Designing a minibinder against RimM

The target is ribosome maturation factor RimM from Actinomycetota, possibly a single domain of it, and the binder is a 63-residue miniprotein. All structures and binding outcomes here are computer predictions, not measurements.

Target sequence: MQLVIGRIGRAHGVRGDLFVEPMTDEPDHRYADGTVLMTSDNTTLTVATSKWHSGRFVVHFAGIEDRNAAEALRGQTLTIDVDPTELPEDPDEFYDHQLVGLNVKLQDGSLVGVIGEVIHLPSQDLLSVKREGDTEVLIPFVLEFVPEIDLETKSVTITPPPGLLNELEAIVVRDEEI

Starting design: QTLRELIIEFFSVPRDRNEDNRERRLKLLYEILRRFSQEEFIKTLRKVLKEMKGEYHRYRWRR

Predicted structure:
């Protein structure tokens, strides 16, 4: 399974180092020495070293030894191949790919839709629950609203606040009438 | 306070494990969801996100 874990920025210095914008919550793990990454141009890069420099993430790739070589990579997206069954250590944490495709249900078992996207905001994640006809519902990804996630049955049970719950119940009733 | 102002205020709360910050985020979410429909929330949220240059969303972890 391919995960996007960053985007290559500007060259840093003259020895081939690059600023990388991390697109992962685990940059130290995903950019460990020896890790093999795929670029958006379908070439491979091997991480030689990575570090934080003044709050910015800096990566040196094997064989990228001068500024010209580094600048040629600017703007590329970096992906890594991961085991889709891998779980985070914290039981309240989930990878995006674990959540996408799960069936979202009310406590009574009524189907609301399927998670199509996890929206990452500065302060909170939202689940984008896709419905028929390209409609969607946004559910804040907080324990109070999302108490149960069952990866084996591919289901998520939600307990939304009363206003949102009323909207979802109305939508489910309308669908049953079709 | 408009829905846009509530969303911007919500974005200003630090994303950390501090209990006061978690409670503040939750209060703002309850306020938004109590006062505004999903259609209004989605439209305004998408608009604000475009103004912020549409950050790419990937993997997150949370409590």
């Amino acid at each position: 399974m391919q995960l996007v874990i960053g985007r290559i920025g500007r060259a840093h210095g003259v020895r081939g180092d690059l600023f990388v914008e991390p697109m992962t919550d685990e940059p130290d793990h995903r950019y460990a020495d020896g890790t093999v990454l795929m670029t958006s141009d379908n070439t491979t890069l091997t991480v030689a070293t990575s570090k934080w420099h003044s709050g910015r993430f800096v990566v040196h790739f094997a064989g990228i030894e001068d500024r010209n070589a580094a600048e040629a990579l600017r703007g590329q997206t970096l992906t890594i191949d991961v085991d889709p069954t891998e779980l985070p250590e914290d039981p309240d944490e989930f990878y995006d790919h674990q959540l996408v495709g799960l069936n979202v249900k009310l406590q009574d078992g009524s189907l609301v839709g399927v998670i199509g996207e996890v929206i990452h905001l500065p302060s909170q994640d939202l689940l984008s629950v896709k419905r028929e006809g390209d409609t969607e519902v946004l559910i804040p990804f907080v324990l109070e609203f999302v108490p149960e996630i069952d990866l084996e049955t591919k289901s998520v049970t939600i307990t939304p606040p009363p206003g949102l719950l009323n909207e979802l119940e109305a939508i489910v009733v309308r669908d049953e009438e079709i | 306070q408009t829905l846009r102002e509530l969303i911007i205020e919500f974005f200003s709360v630090p994303r950390d494990r501090n209990e006061d910050n978690r409670e503040r985020r939750l209060k703002l979410l309850y306020e938004i969801l109590r006062r505004f429909s999903q259609e209004e929330f989605i439209k305004t949220l998408r608009k604000v996100l475009k103004e912020m240059k549409g950050e790419y969303h990937r993997y997150r972890w949370r409590r």

The starting design has three helices and a C-terminal tail containing a short strand. Binder F10, F11 and R15 gather around the target's L121–D125 segment. On the second helix, binder L26, L29, Y30 and L33 cover a mostly nonpolar surface that includes target P140, V142, F145, P161 and L164. The third helix lies across target L121, L126 and L138, and the tail passes target H120 and D25. Binder R17, R22 and R46 form salt bridges with acidic target residues.

Each design applies swaps to the best binder so far, called the incumbent. Swaps always name binder positions.

1. R15I+R62W gives a much lower predicted affinity, and the starting design remains the incumbent. Binder R15 forms a salt bridge with target D125 and a hydrogen bond to the backbone of target L121, neither of which an isoleucine side chain can supply. Binder R62 only brushes the target. Losing the polar anchor is a plausible cause, but the variant has no reliable pose in which to check.

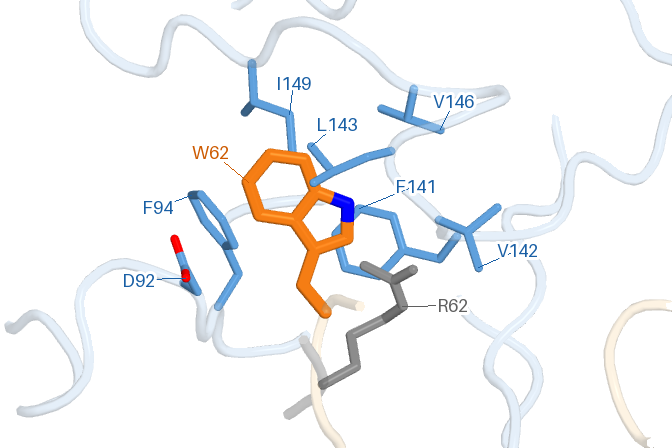
R62W near target D92, F94 and F141, with the old side chain gray, the new one orange and target residues blue. These views use one predicted model apiece and draw its polar contacts as dashes; the description keeps to bonds found in a majority of the models.

2. L26I+R46K+H57Y+Y59I is predicted to be very harmful and is discarded. In the incumbent, binder L26 rests on target V142 and E144, binder R46 pairs with target E136, and binder H57 and Y59 lie by target H120 and D25, respectively. Even the conservative swaps alter branching or reach, which could spoil the fit. The variant cannot be placed with confidence, so the cause stays open.

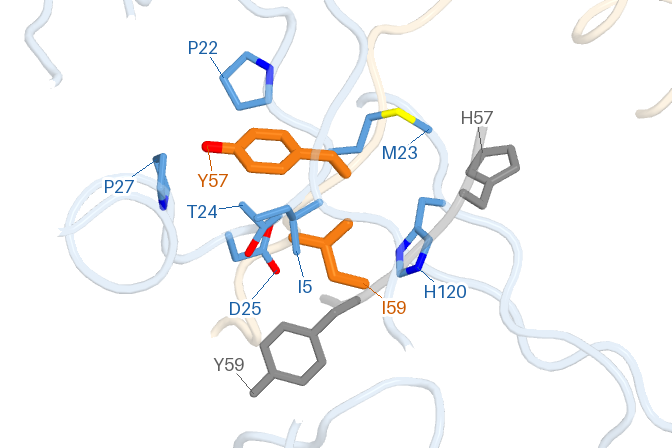
Y59I and H57Y, with target M23, T24, D25 and H120.

3. With L33F+Y59D, predicted affinity is higher, and this design becomes the incumbent. Binder F33 keeps the leucine's contacts with target P140, P161 and L164, though not with F145. An aromatic ring may suit this proline-lined patch, since proline stacks well on flat rings. Binder D59 replaces packing against target D25 with a close approach of like charges. That looks unfavorable and makes F33 the likelier benefit, although neither swap is tested alone.

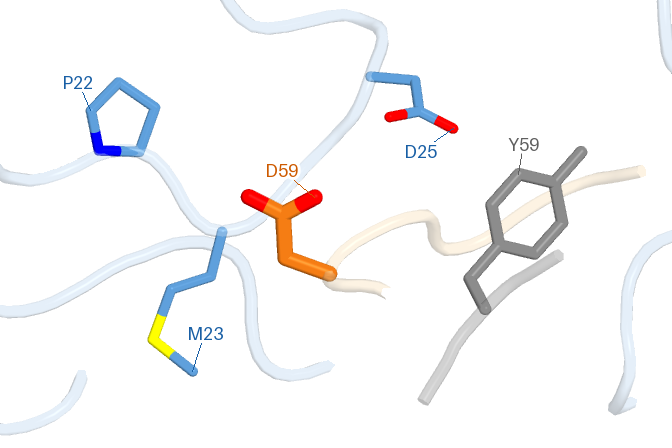
Y59D beside target P22, M23 and D25.

4. S37Y+R60N leaves predicted affinity about the same, and the incumbent stands. Binder Y37 lies against target E167, which the serine only grazes. In the tail, binder R60 has just a glancing contact with target D25, and N60 is similarly loose near target L3, T24, F94 and Y95. Neither position seems to bear much load in this pose.

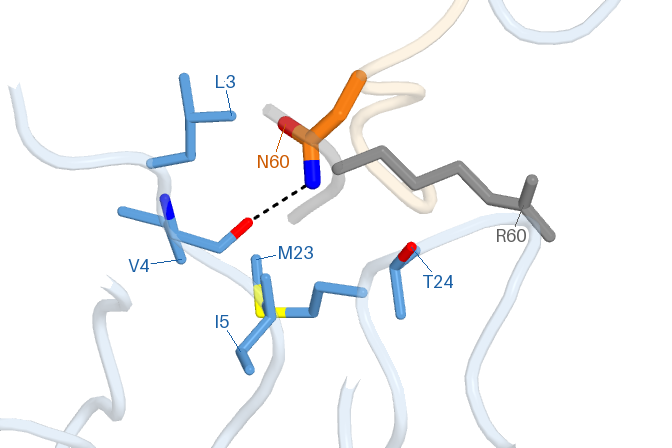
R60N near target L3, M23 and T24.

5. For F11Y+V13K+L26Q+D59E, predicted affinity is far lower, and no swap is kept. Binder F11 sits on target L121 and P122, and binder L26 on target E144 and F145. Adding a hydroxyl and an amide to these contacts could bury polar groups without partners. Binder V13 hardly meets the target, and E59 retains the negative charge of D59. With no dependable pose for the variant, the explanation is tentative.

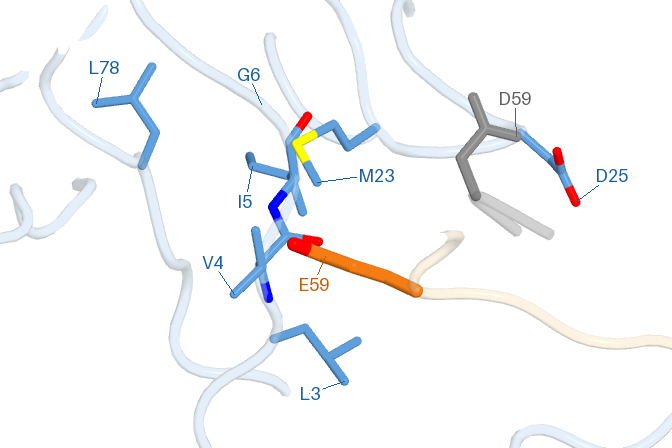
D59E with target L3, M23 and D25.

6. R17Y+L29M+F33V+R63V is predicted to be strongly harmful, so the incumbent stays. Binder Y17 loses the arginine's salt bridges to target D90 and E93. On the second helix, M29 keeps target P140 but loses F145, while V33 reaches only target L164. Binder V63 gives up the packing on target F94, and binder Q38 also loses contacts. Weaker charge pairing and thinner cover of the nonpolar patch probably both contribute.

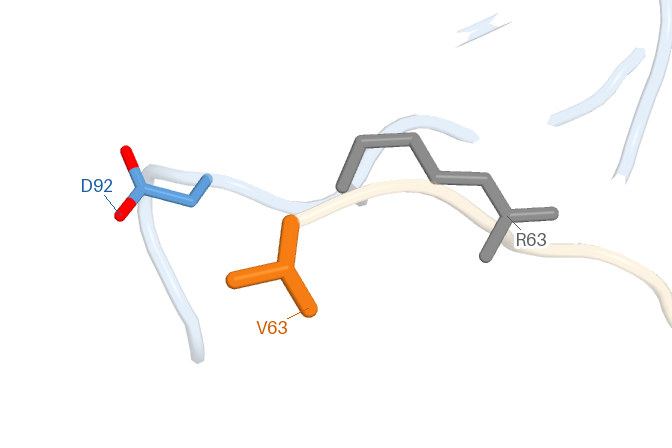
R63V beside target D92.

7. I42F+R63W yields a much lower predicted affinity and is set aside. Binder I42 fits against target E136 and L138, and binder R63 against target F94. A phenyl ring may be too bulky beneath the third helix, and tryptophan removes a positive charge near an acidic stretch of the target. No trustworthy pose emerges to distinguish these possibilities.

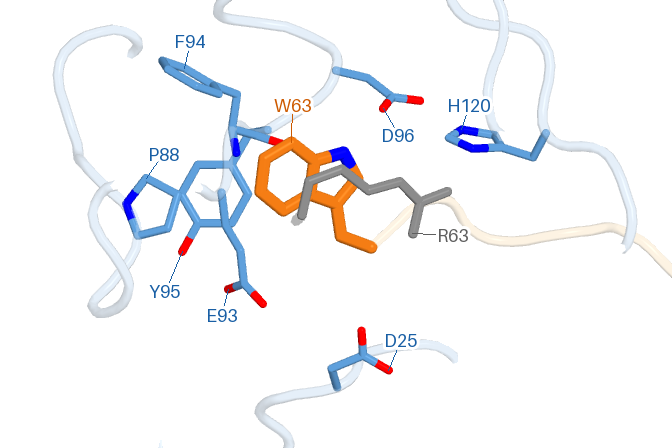
R63W near target E93, F94, Y95 and D96.

8. R58G+W61A is predicted to be helpful, and both swaps enter the incumbent. The old residues only skim the target. Binder A61 now makes a backbone-to-backbone hydrogen bond with target F94 and nestles against target D125 and F141. Binder D59 gains a similar bond with target D96, and binder R60 reaches target P88, although binder Q38 loses target E167. G58 itself makes little contact. A flexible glycine and a small alanine plausibly let the tail settle close enough to pair with the target's strand.

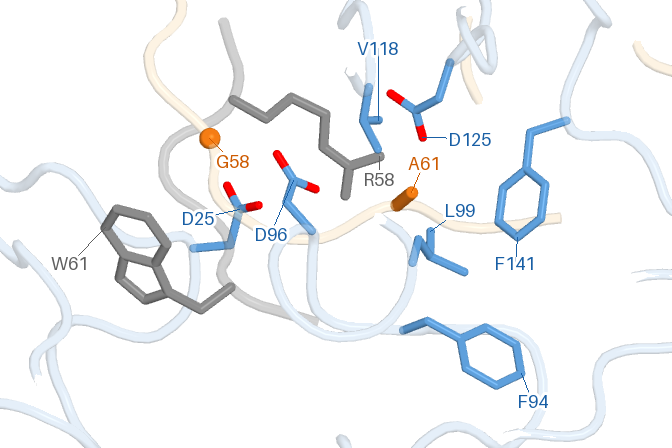
W61A and R58G, with target D25, F94, D96, D125 and F141.

9. E55F+H57P is predicted to be harmless but no improvement, and is not carried forward. Binder F55 meets target H120, whereas E55 has no lasting contact, and P57 stays as loosely placed as the histidine. Meanwhile binder Y56 moves from target H120 to E21, and binder F33 loses target P161. The gains and losses may simply cancel.

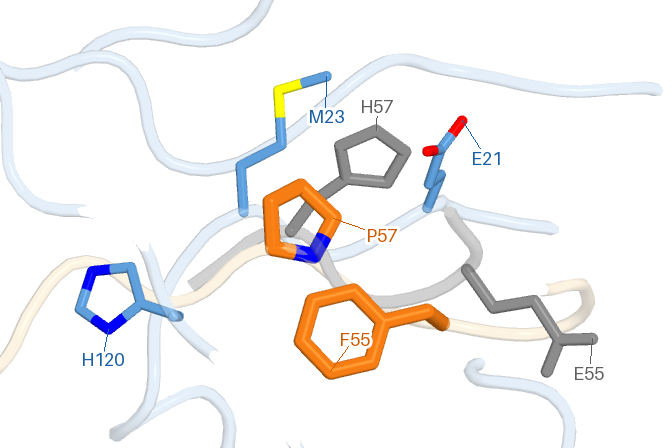
H57P and E55F near target E21, M23 and H120.

10. With F11W+Q38W+E40W+R63I, predicted affinity is far lower, and the incumbent holds. In the rearranged tail, binder R63 lies among target F141, V142, L143, V146 and I149, forming a salt bridge with target D92 and hydrogen bonds to the backbone of target V146 and P147. Isoleucine preserves the backbone pairing and much of the packing, but none of these polar side-chain bonds. Binder W38 likewise loses the glutamine's hydrogen bond to the backbone of target L138. Binder W11 trades target P122 for a backbone bond to S123, and position 40 stays off the interface. The lost polar bonds are a likely cost, though the blame cannot be apportioned.

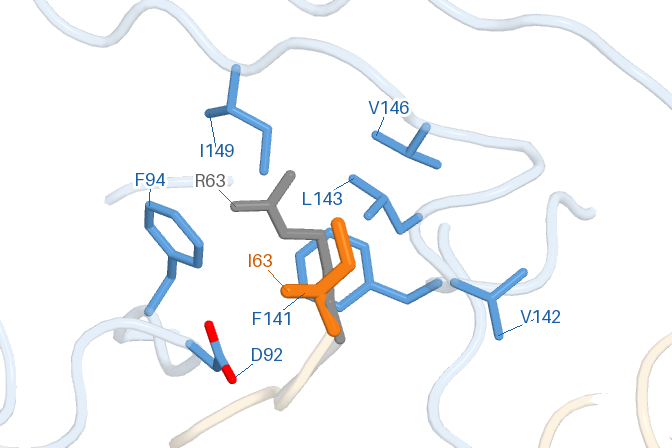
R63I among target D92, F141, L143, V146 and I149.

11. F10Y+E55F has a lower predicted affinity and is dropped. Binder Y10 keeps both the backbone hydrogen bond to target S123 and the packing against target Q124. Binder F55 finds no stable partner, and binder Y56 shifts from target H120 to D25. These small changes do not clearly explain the loss.

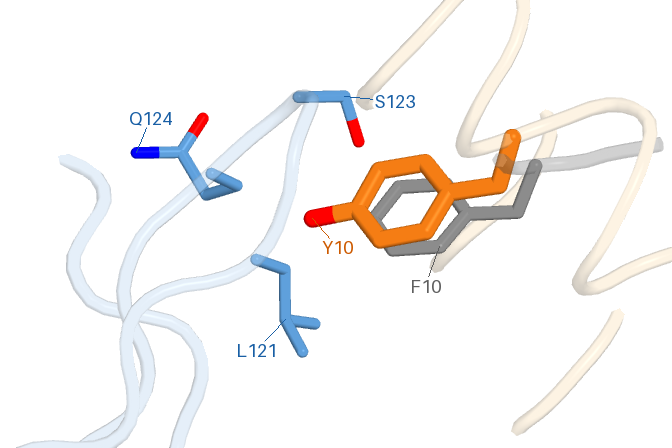
F10Y beside target L121, S123 and Q124.

12. I42L+R60M is predicted to be very harmful, leaving the incumbent in place. Binder R60, only loosely engaged when swapped in design 4, now has salt bridges to target E26 and E93. Methionine preserves the packing but cannot pair charges. Binder L42 keeps target L138 but loses E136, and the second helix sheds contacts with target E144, F145 and P161. The arginine may have become important once the tail settled, but the swap at 42 could also be responsible.

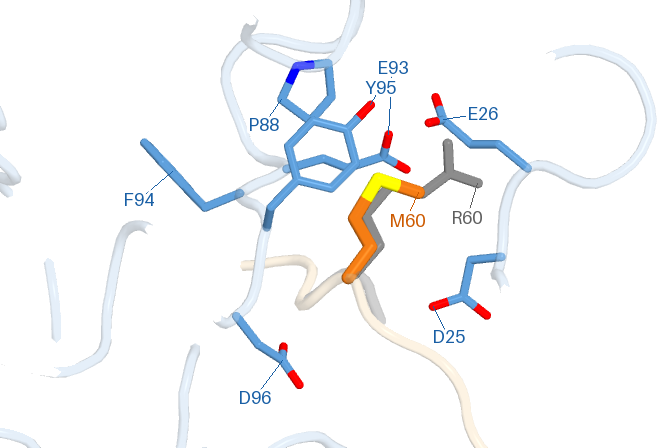
R60M with target E26, P88, E93 and Y95.

13. R15K+S37P+L45V+E55F gives a higher predicted affinity and becomes the incumbent. Binder K15 retains the salt bridge to target D125 and the hydrogen bond to target L121, and adds contact with target Q124. Binder V45 still touches target L121, while binder P37 and F55 have no persistent target contact. Elsewhere, binder R46 gains a salt bridge to target E117, and binder L29 loses target F145. The benefit may come from small adjustments across the interface, and no single swap can claim it.

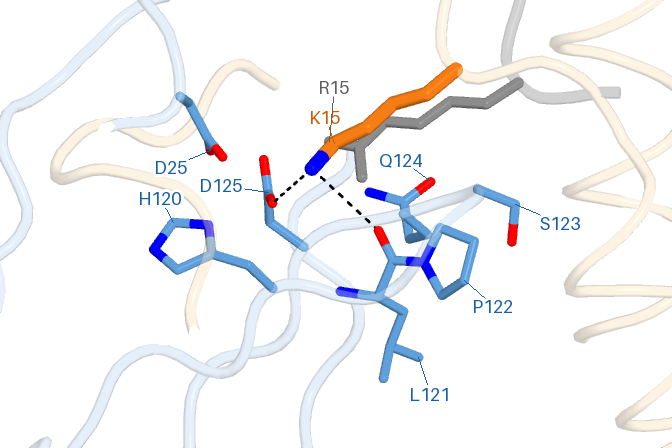
R15K against the target segment from H120 to D125.

14. For G58Y+D59L, predicted affinity is lower, and neither swap is adopted. Binder L59 maintains the backbone pairing with target D96 but loses the aspartate's hydrogen bond to target T24, while binder Y58 scarcely reaches target D25. The missing bond, or the loss of glycine's flexibility, may outweigh new packing between the second helix and target F145.

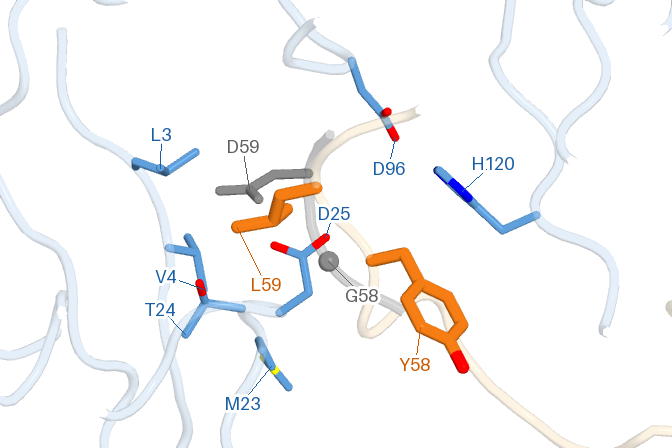
D59L and G58Y near target T24, D25, D96 and H120.

15. Y30R+Y56G makes little difference to predicted affinity, so the incumbent is retained. Binder R30 still lies against target F145 but loses P161, and binder G56 gives up the tyrosine's contact with target M23. Binder L26 and L29 both gain contact with target F145, which may compensate. Neither tyrosine appears essential.

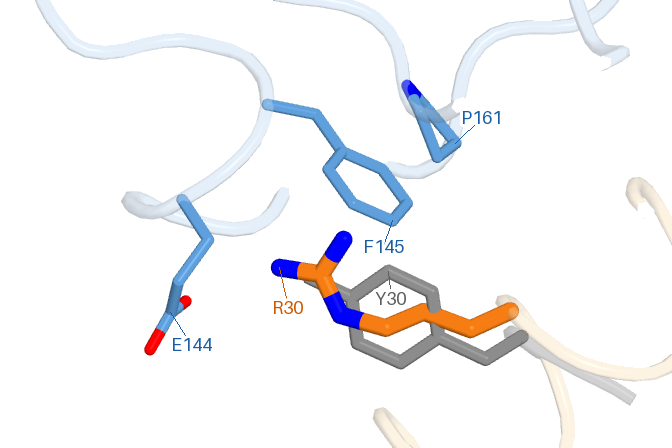
Y30R beside target E144, F145 and P161.

The best binder overall is design 13, with a predicted affinity far higher than that of the start and a confidently modelled interface. It carries R15K+L33F+S37P+L45V+E55F+R58G+Y59D+W61A.

Final design: QTLRELIIEFFSVPKDRNEDNRERRLKLLYEIFRRFPQEEFIKTVRKVLKEMKGFYHGDRARR

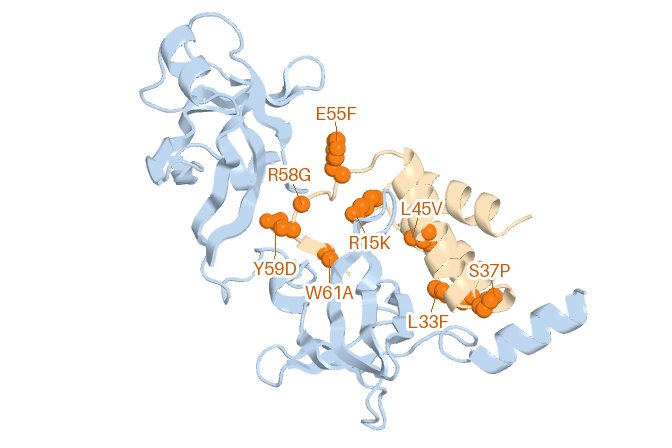
The final complex, with the target pale blue, the binder pale orange and side chains that differ from the start as orange spheres.

The predictions favor a binder that combines nonpolar helical packing, positive charges and a closely paired tail. Because every design changes several residues, the preferences at single positions are inferences. On the helices, the favored arrangement puts binder F10 and F11 against target L121–Q124, binder L26, L29 and F33 over the patch around target P140, V142 and P161, and binder F41, I42, V45 and L49 along target L121, L126 and L138. Binder Q38 adds a hydrogen bond to the target backbone.

For the target's acidic residues, the predictions favor lysine or arginine at binder position 15 facing D125, and arginine at 17 facing D90, at 22 facing E144, at 46 facing E117 and E136, and at 60 facing E26 and E93. In the tail, they favor small residues at 58 and 61, aspartate at 59, and backbone pairing with target D92, F94 and D96. Binder R63 supplies packing, charge and hydrogen bonds together.

Binder positions 30, 37 and 55–57 appear more tolerant. The designs that the predictions disfavor are mainly those that replace the charged anchors with nonpolar residues, restore bulk at 58, shrink the side chain at 33, or alter the fit at 11, 26 and 42.